User: What surface does this 88-residue minibinder cover on its target, the DNA repair protein RadC from a Deltaproteobacteria bacterium?
Target: MEETVQRETTAIEIVKIQMVRDGSIEYGNKPISRPQELAELGLKLLKNADREMFILVCLNAKNFVNCIHLVAIGALDRTVVTPREVLKAALMSNAASIAFIHNHPSNDPQPSPEDVSMTKTLQKCADLFQIRVLDHVIVADDGRYESFAEKKIL
Starting binder: GRLVMAVKGGNVKIEREDLRFMLSVLNESDDEEEIFEIVAEKADGGDDELTLDAEVIEIMLNAMFPSLDEDEIEAFKVLIIAKSKIPN

Co-folded model of the target and the binder:
Amino acid sequence: MEETVQRETTAIEIVKIQMVRDGSIEYGNKPISRPQELAELGLKLLKNADREMFILVCLNAKNFVNCIHLVAIGALDRTVVTPREVLKAALMSNAASIAFIHNHPSNDPQPSPEDVSMTKTLQKCADLFQIRVLDHVIVADDGRYESFAEKKIL
Amino acid sequence: GRLVMAVKGGNVKIEREDLRFMLSVLNESDDEEEIFEIVAEKADGGDDELTLDAEVIEIMLNAMFPSLDEDEIEAFKVLIIAKSKIPN
Repeated sequence: MEETVQRETTAIEIVKIQMVRDGSIEYGNKPISRPQELAELGLKLLKNADREMFILVCLNAKNFVNCIHLVAIGALDRTVVTPREVLKAALMSNAASIAFIHNHPSNDPQPSPEDVSMTKTLQKCADLFQIRVLDHVIVADDGRYESFAEKKIL
Repeated sequence: GRLVMAVKGGNVKIEREDLRFMLSVLNESDDEEEIFEIVAEKADGGDDELTLDAEVIEIMLNAMFPSLDEDEIEAFKVLIIAKSKIPN
């Protein structure tokens, strides 16, 4: 932490999104077939997160998780999570299908209008690249979740 | 681990309205109509559907993903063409 304030400088974090292997998690070696499985994966990754985060899950043709992209973002709107960057990651991962997972720090997993609008835009774009969007799941720390597929938003 | 396969002589079919939508969502600049006209002029097709060859796909990808370098554009082109040959 910079406790000495220099009048001429402020620390600015430089961030970018890259295809870099960051680590791994252990997960059952089986295909994703239910929203609960996405929610369990999301809880493993997002439990105790101190901010809103968005996860892209890339799946192979047999619906096994191929890789996970952690898009650490403070808010889920068009200025923070853009369709271009999500689709770029999905294409670079050679995904056959994708799913989205995010949390609300409020622990209310109900989708916002912005969540719905972004998800529908992403689905349309992905479909044109022959990538199926399986679901979007919003998770809360206590294990509750909402699935866009179950709510028929997708 | 990803494998990138070179695909020769591939085409992608896209509806004109879908191309406009993709450019409006993905293109960073205000020139999506100009890019649409360039792609549509170079593509084969009629009023409703365009057939894009590899050269035209590259033009489209550069407009949609302007931050990609040449290797990334080539990889995306190969992937998109390969996906168009695999039924859903």

Model: It covers two target helices, one bearing Pro83, Arg84, Lys88, Leu91 and Met92, the other Thr121, Lys124, Cys125, Leu128 and Phe129, plus neighbouring residues such as Ala95. The patch is largely hydrophobic, with several positive charges. All structures and outcomes here are computed, not measured in an assay.

User: Is Gly9Leu with Lys83Val a gain-of-affinity change to the binder?

Model: No, predicted affinity drops sharply, leaving no reliable pose. The binder's Gly9, in a loop, has no steady target contact. Its Lys83, on helix 4, hydrogen-bonds to the backbone of target Ala95 and rests against Ile131. Valine's side chain cannot make that bond, though either swap could be responsible.

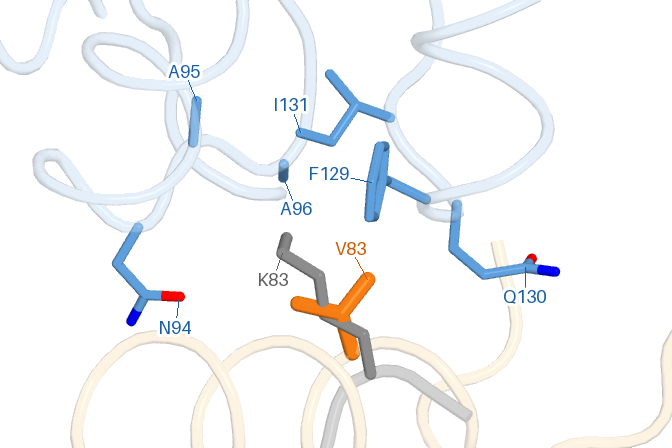
Lys83Val overlaid on the earlier pose near Ala95 and Ile131, with the old side chain gray, the new one orange and target residues blue. The close-ups each come from a single predicted structure, whose polar contacts are dashed; the text goes by what most predictions agree on, which may be fewer bonds.

User: Verdict on Lys83Val alone?

Model: Strongly detrimental in the prediction, again without a dependable pose. This swap suffices for the loss, probably because short, nonpolar valine cannot replace lysine's reach to the target's Ala95 backbone.

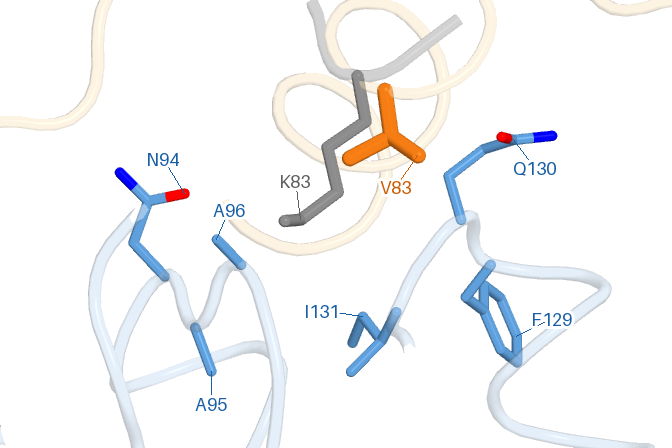
Lys83Val overlaid on the earlier pose beside target Ala95, Gln130 and Ile131.

User: Which binds more tightly, the Ile35Glu and Lys83Val mutant or the incumbent, our best design so far?

Model: The incumbent is predicted to, by far. The mutant has no convincing placement. Binder Ile35, on helix 2, makes no steady target contact, and its swap does not make up for losing Lys83.

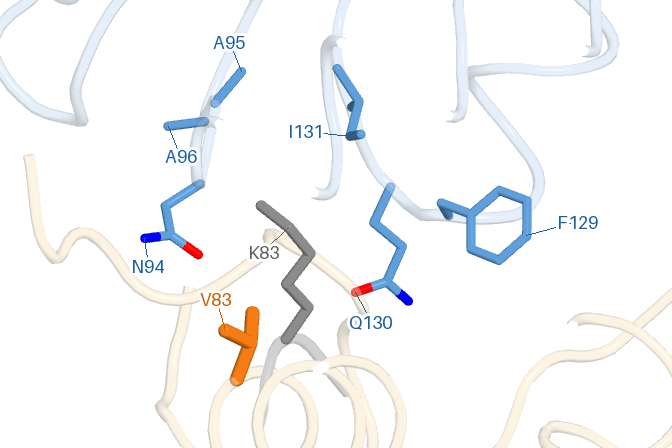
Lys83Val near target Asn94, Ala95 and Ile131.

User: Does Leu79Ile raise affinity?

Model: Yes, predicted affinity improves. The leucine on binder helix 4 only grazes target Leu91 and Asn94, whereas isoleucine packs against both. The two side chains are the same size, so branching nearer the backbone probably fits this spot better. This mutant becomes the incumbent.

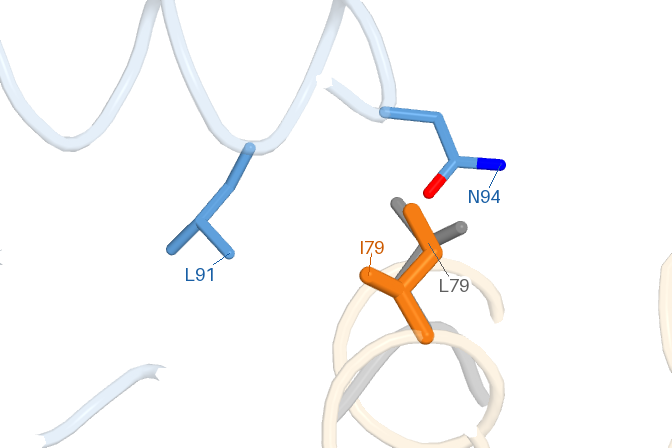
Leu79Ile beside target Leu91 and Asn94.

User: Verdict on Val4Gly?

Model: Neutral, as modelled. Neither residue at this binder loop position holds a contact with the target, so there seems little to gain or lose. Val4 stays.

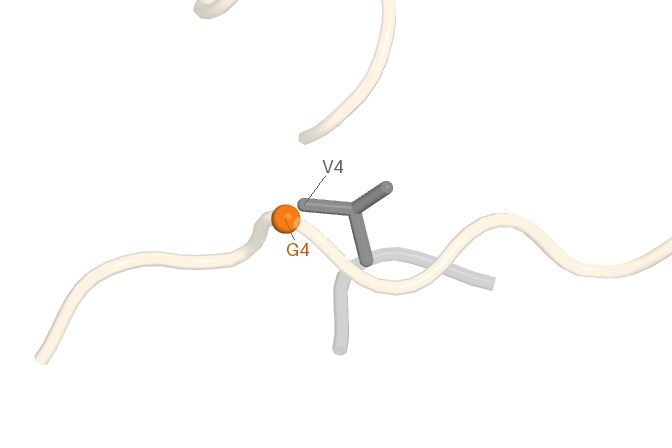
Val4Gly, with no target residue close enough to draw.

User: How does Glu28Ile with Lys83Gln compare with the incumbent?

Model: The incumbent is expected to bind far more tightly, and the mutant's pose is uncertain. Binder Glu28, in a loop, forms a salt bridge with target Arg84, which isoleucine cannot do. Glutamine can donate a hydrogen bond, but is shorter than lysine and may miss the target's Ala95. Either loss could matter.

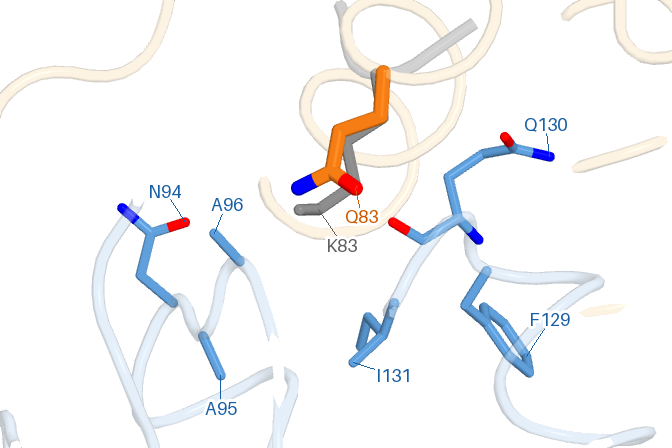
Lys83Gln near target Ala95 and Gln130.

User: Is Phe21Gln with Glu28Trp a gain in affinity?

Model: No, computed affinity falls steeply and no trustworthy pose emerges. Phe21, on binder helix 1, lies against target Lys124 and Cys125. Glutamine replaces that ring with a polar group, while tryptophan removes the charge pairing with target Arg84. Their effects cannot be separated.

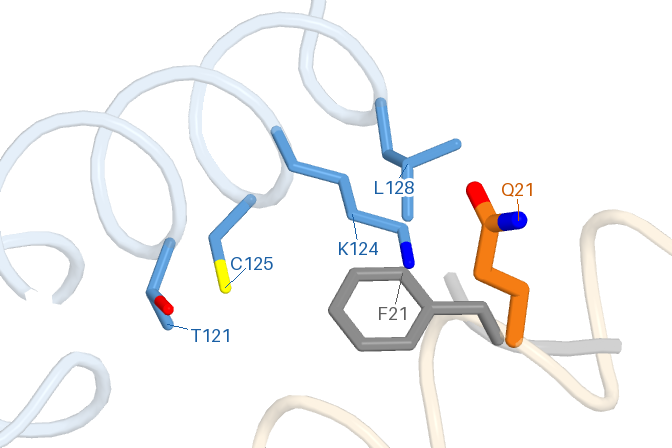
Phe21Gln beside target Thr121, Lys124, Cys125 and Leu128.

User: Verdict on Asn27Ser with Phe76Ile?

Model: Beneficial, by prediction. Binder loop residue Asn27 has no steady contact, while serine just brushes target Arg84. On helix 4, isoleucine keeps the phenylalanine's contacts with target Leu91 and Met92 but gives up Lys88. An aliphatic side chain apparently suffices there, though the contacts do not clearly explain the gain. Both swaps join the incumbent.

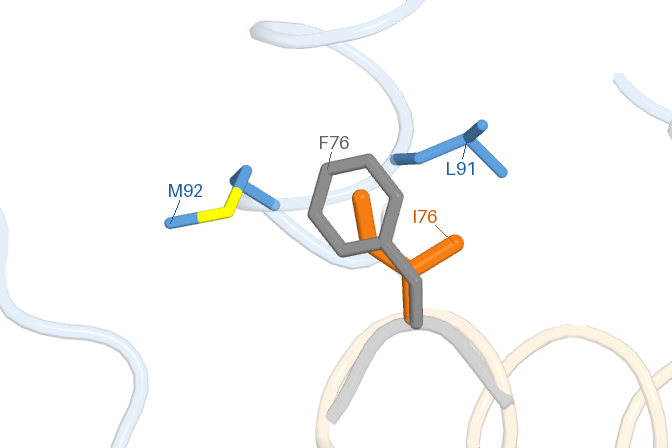
Phe76Ile near target Leu91 and Met92, with the old binder overlaid on the new pose.

User: Which binds more tightly, Phe65Leu with Ala75Asp or the incumbent?

Model: The incumbent, by a wide predicted margin, with the mutant's position unresolved. Binder Phe65 reaches from a loop to target Arg84, Leu87, Lys88 and Leu91, and leucine may fill that space poorly. Binder Ala75 has no steady target contact, but aspartate could also unsettle helix 4.

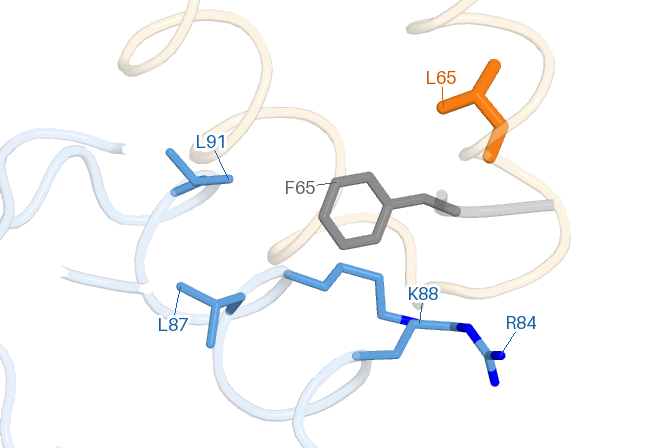
Phe65Leu overlaid on the earlier pose among target Arg84, Leu87, Lys88 and Leu91.

User: Does Asp18Phe with Glu72Tyr improve affinity?

Model: No, modelled affinity is much lower, with no credible pose. Binder Asp18, on helix 1, touches target Leu128, and Glu72, on helix 4, touches target Met92. Aromatic rings might seem suited to such hydrophobic partners, but the added bulk or lost negative charge may hurt at either position.

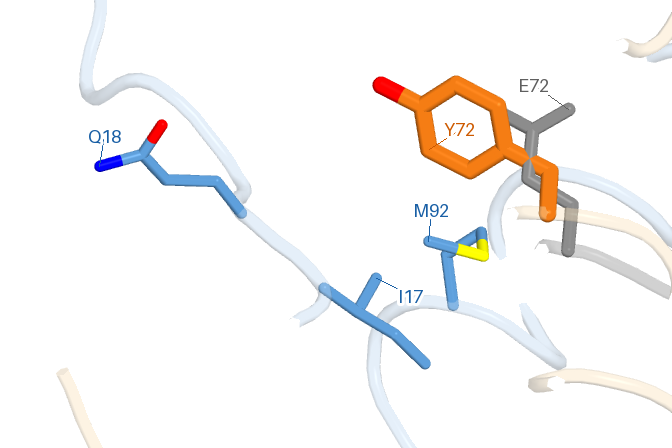
Glu72Tyr near target Ile17, Gln18 and Met92.

User: Verdict on Met64Phe with Ile80Val?

Model: Predicted to be beneficial. The methionine on binder helix 3 only skims target Arg84 and Phe129, whereas phenylalanine packs against Phe129. Valine on helix 4 keeps isoleucine's contact with that same ring, and binder Met22 gains contact with target Cys125. Snugger hydrophobic packing is a plausible cause, though neither swap earns the credit alone. Both carry forward.

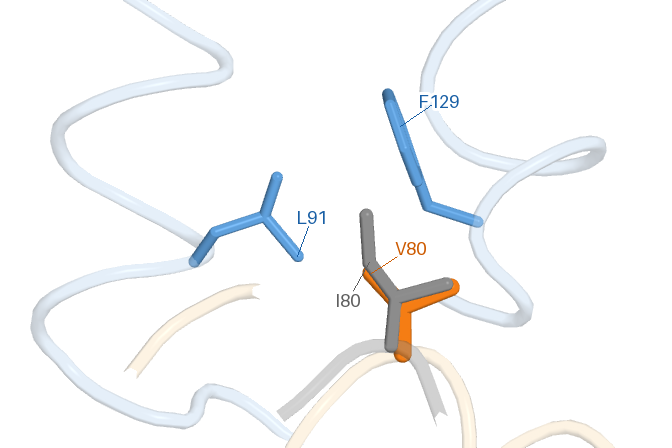
Ile80Val beside target Leu91 and Phe129.

User: How does Phe21Met with Leu68Phe compare with the incumbent?

Model: The incumbent is predicted to bind much more tightly. Methionine keeps target Lys124 but loses Cys125, while loop position 68 touches target Lys88 before and after. Elsewhere, binder Val25, Leu26 and Phe65 lose target Cys125, Phe129 and Lys88, respectively. Binder Leu26 gains target Leu87, and binder Leu61 gains Phe129, but the rearranged interface seems a poorer fit.

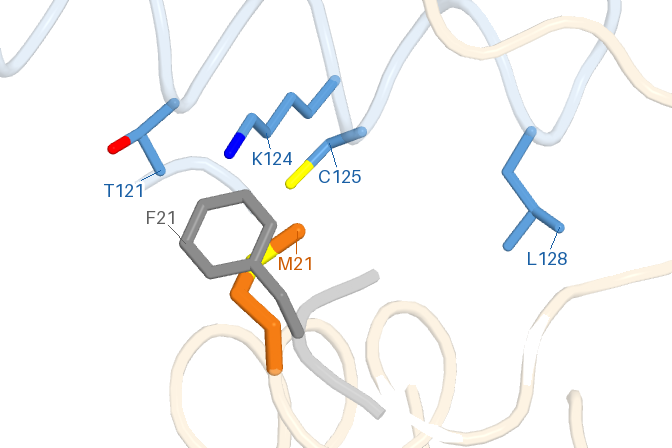
Phe21Met near target Lys124 and Cys125.

User: Is Phe65Met with Val80Ala a gain in affinity?

Model: No, expected affinity plunges and the pose becomes unreliable. Both binder residues contact target Phe129, and Phe65 also spans Arg84, Leu87, Lys88 and Leu91. Flexible methionine and small alanine probably leave this hydrophobic centre underfilled.

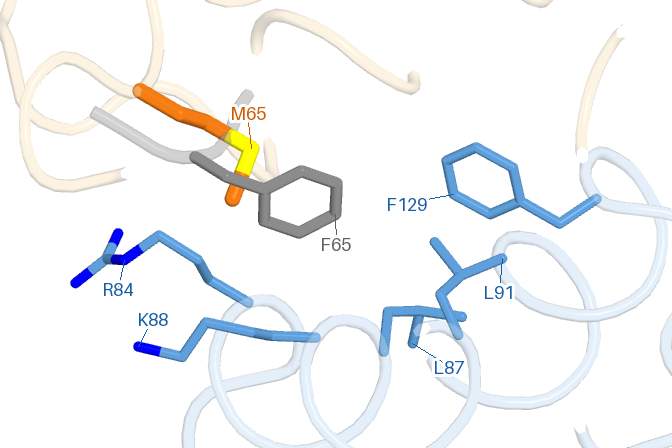
Phe65Met overlaid on the earlier pose among target Arg84, Leu87, Lys88, Leu91 and Phe129.

User: Verdict on Glu72Pro?

Model: Severely detrimental, as computed, with no firm pose. Proline replaces the glutamate resting on target Met92. Like the earlier tyrosine it removes a negative charge, and its rigid ring may also distort binder helix 4.

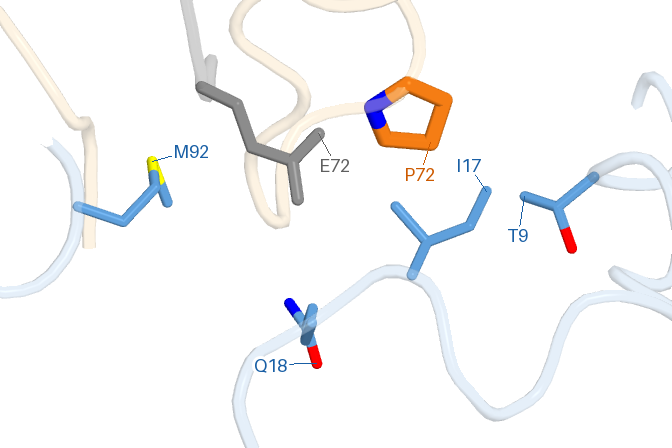
Glu72Pro overlaid on the earlier pose near target Thr9, Ile17, Gln18 and Met92.

User: Which binds more tightly, Ile59Arg with Ser67Asp or the incumbent?

Model: The prediction heavily favors the incumbent and cannot place the mutant confidently. Binder Ser67, in a loop, hydrogen-bonds to target Lys88. Aspartate could in principle pair with that lysine, but may have the wrong geometry. Binder Ile59 has no steady target contact, yet arginine there might disturb the packing of helix 3.

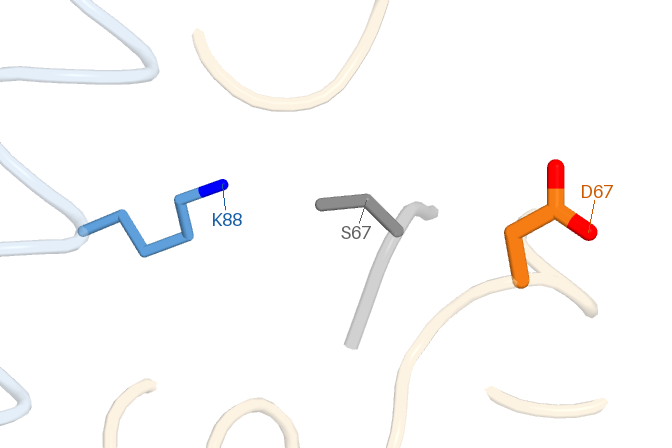
Ser67Asp overlaid on the earlier pose beside target Lys88.

User: Does Phe21Trp raise affinity?

Model: No, predicted affinity is essentially unchanged. Tryptophan keeps target Lys124 and Cys125 and adds Thr121 and Leu128. The site seems to accept a larger ring, but more contact brings no clear advantage, so Phe21 stays.

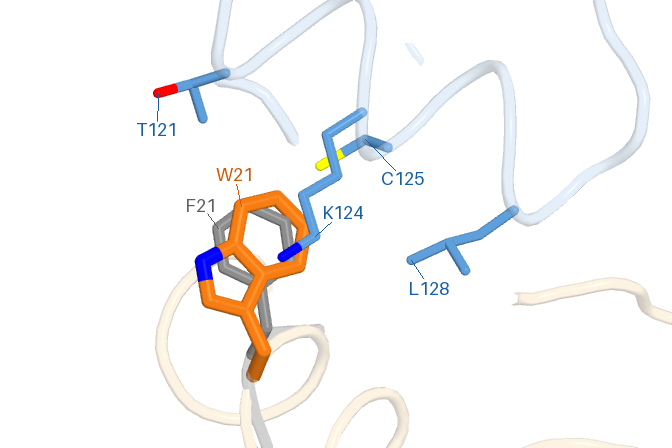
Phe21Trp beside target Thr121, Lys124, Cys125 and Leu128.

User: Verdict on Met22Gln with Phe65Gly?

Model: Highly detrimental in the model, which finds no convincing pose. Met22, on binder helix 1, sits against target Cys125, Leu128 and Phe129, an unpromising setting for polar glutamine. Glycine removes the whole Phe65 side chain. Both swaps plausibly weaken the hydrophobic centre.

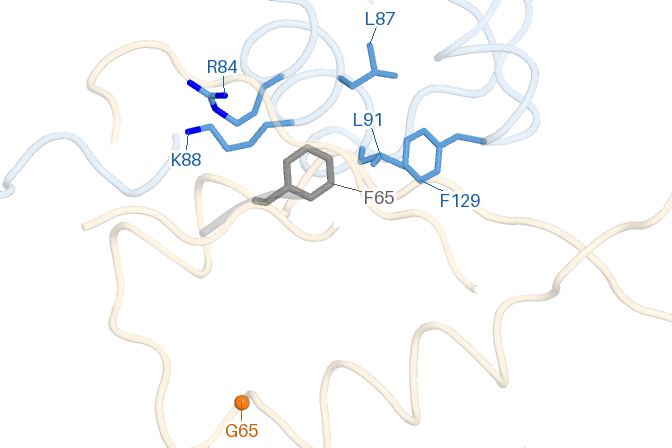
Phe65Gly overlaid on the earlier pose among target Arg84, Leu87, Lys88, Leu91 and Phe129.

User: How does Pro66Lys with Lys83Phe compare with the incumbent?

Model: The incumbent is expected to bind far more tightly. Binder loop position 66 only grazes target Arg84 with either residue. Phenylalanine at 83 packs against target Gln130 but loses the Ala95 hydrogen bond. Binder Ser67 also loses its bond to target Lys88, while binder Leu26 and Ile79 lose target Phe129 and Asn94. This fits a need for Lys83, though the altered loop may contribute.

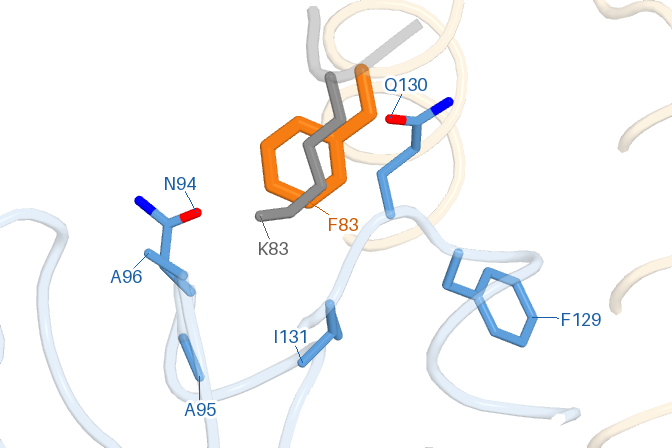
Lys83Phe near target Ala95 and Gln130.

User: Which design comes out best?

Model: The one carrying Asn27Ser, Met64Phe, Phe76Ile, Leu79Ile and Ile80Val. It is predicted to bind far better than the start, with a confidently modelled interface.
Final binder: GRLVMAVKGGNVKIEREDLRFMLSVLSESDDEEEIFEIVAEKADGGDDELTLDAEVIEIMLNAFFPSLDEDEIEAIKVIVIAKSKIPN

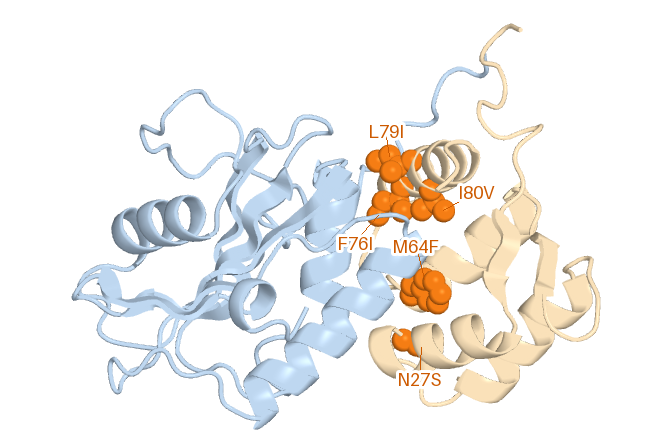
The final complex, with the target pale blue, the binder pale orange and side chains that differ from the start as orange spheres.

User: What does this target want from a binder?

Model: The predictions favor a close hydrophobic fit around target Phe129, supplied by binder Met22, Leu26, Phe64, Phe65 and Val80. They favor an aromatic ring at binder position 21 against target Lys124 and Cys125, and branched aliphatic residues at 76 and 79 against target Leu91.

Polar contacts surround this centre: binder Lys83 bonds to the target's Ala95 backbone, Glu28 pairs with target Arg84, and Ser67 bonds to target Lys88.

The clearest things to avoid are valine at binder position 83 and proline at 72, each sharply unfavorable alone. Every mutant that replaces Phe65 or Glu28, or takes the ring from position 21, also fares badly, though always alongside another swap. Overall, the predictions favor refining hydrophobic shape while keeping those polar anchors.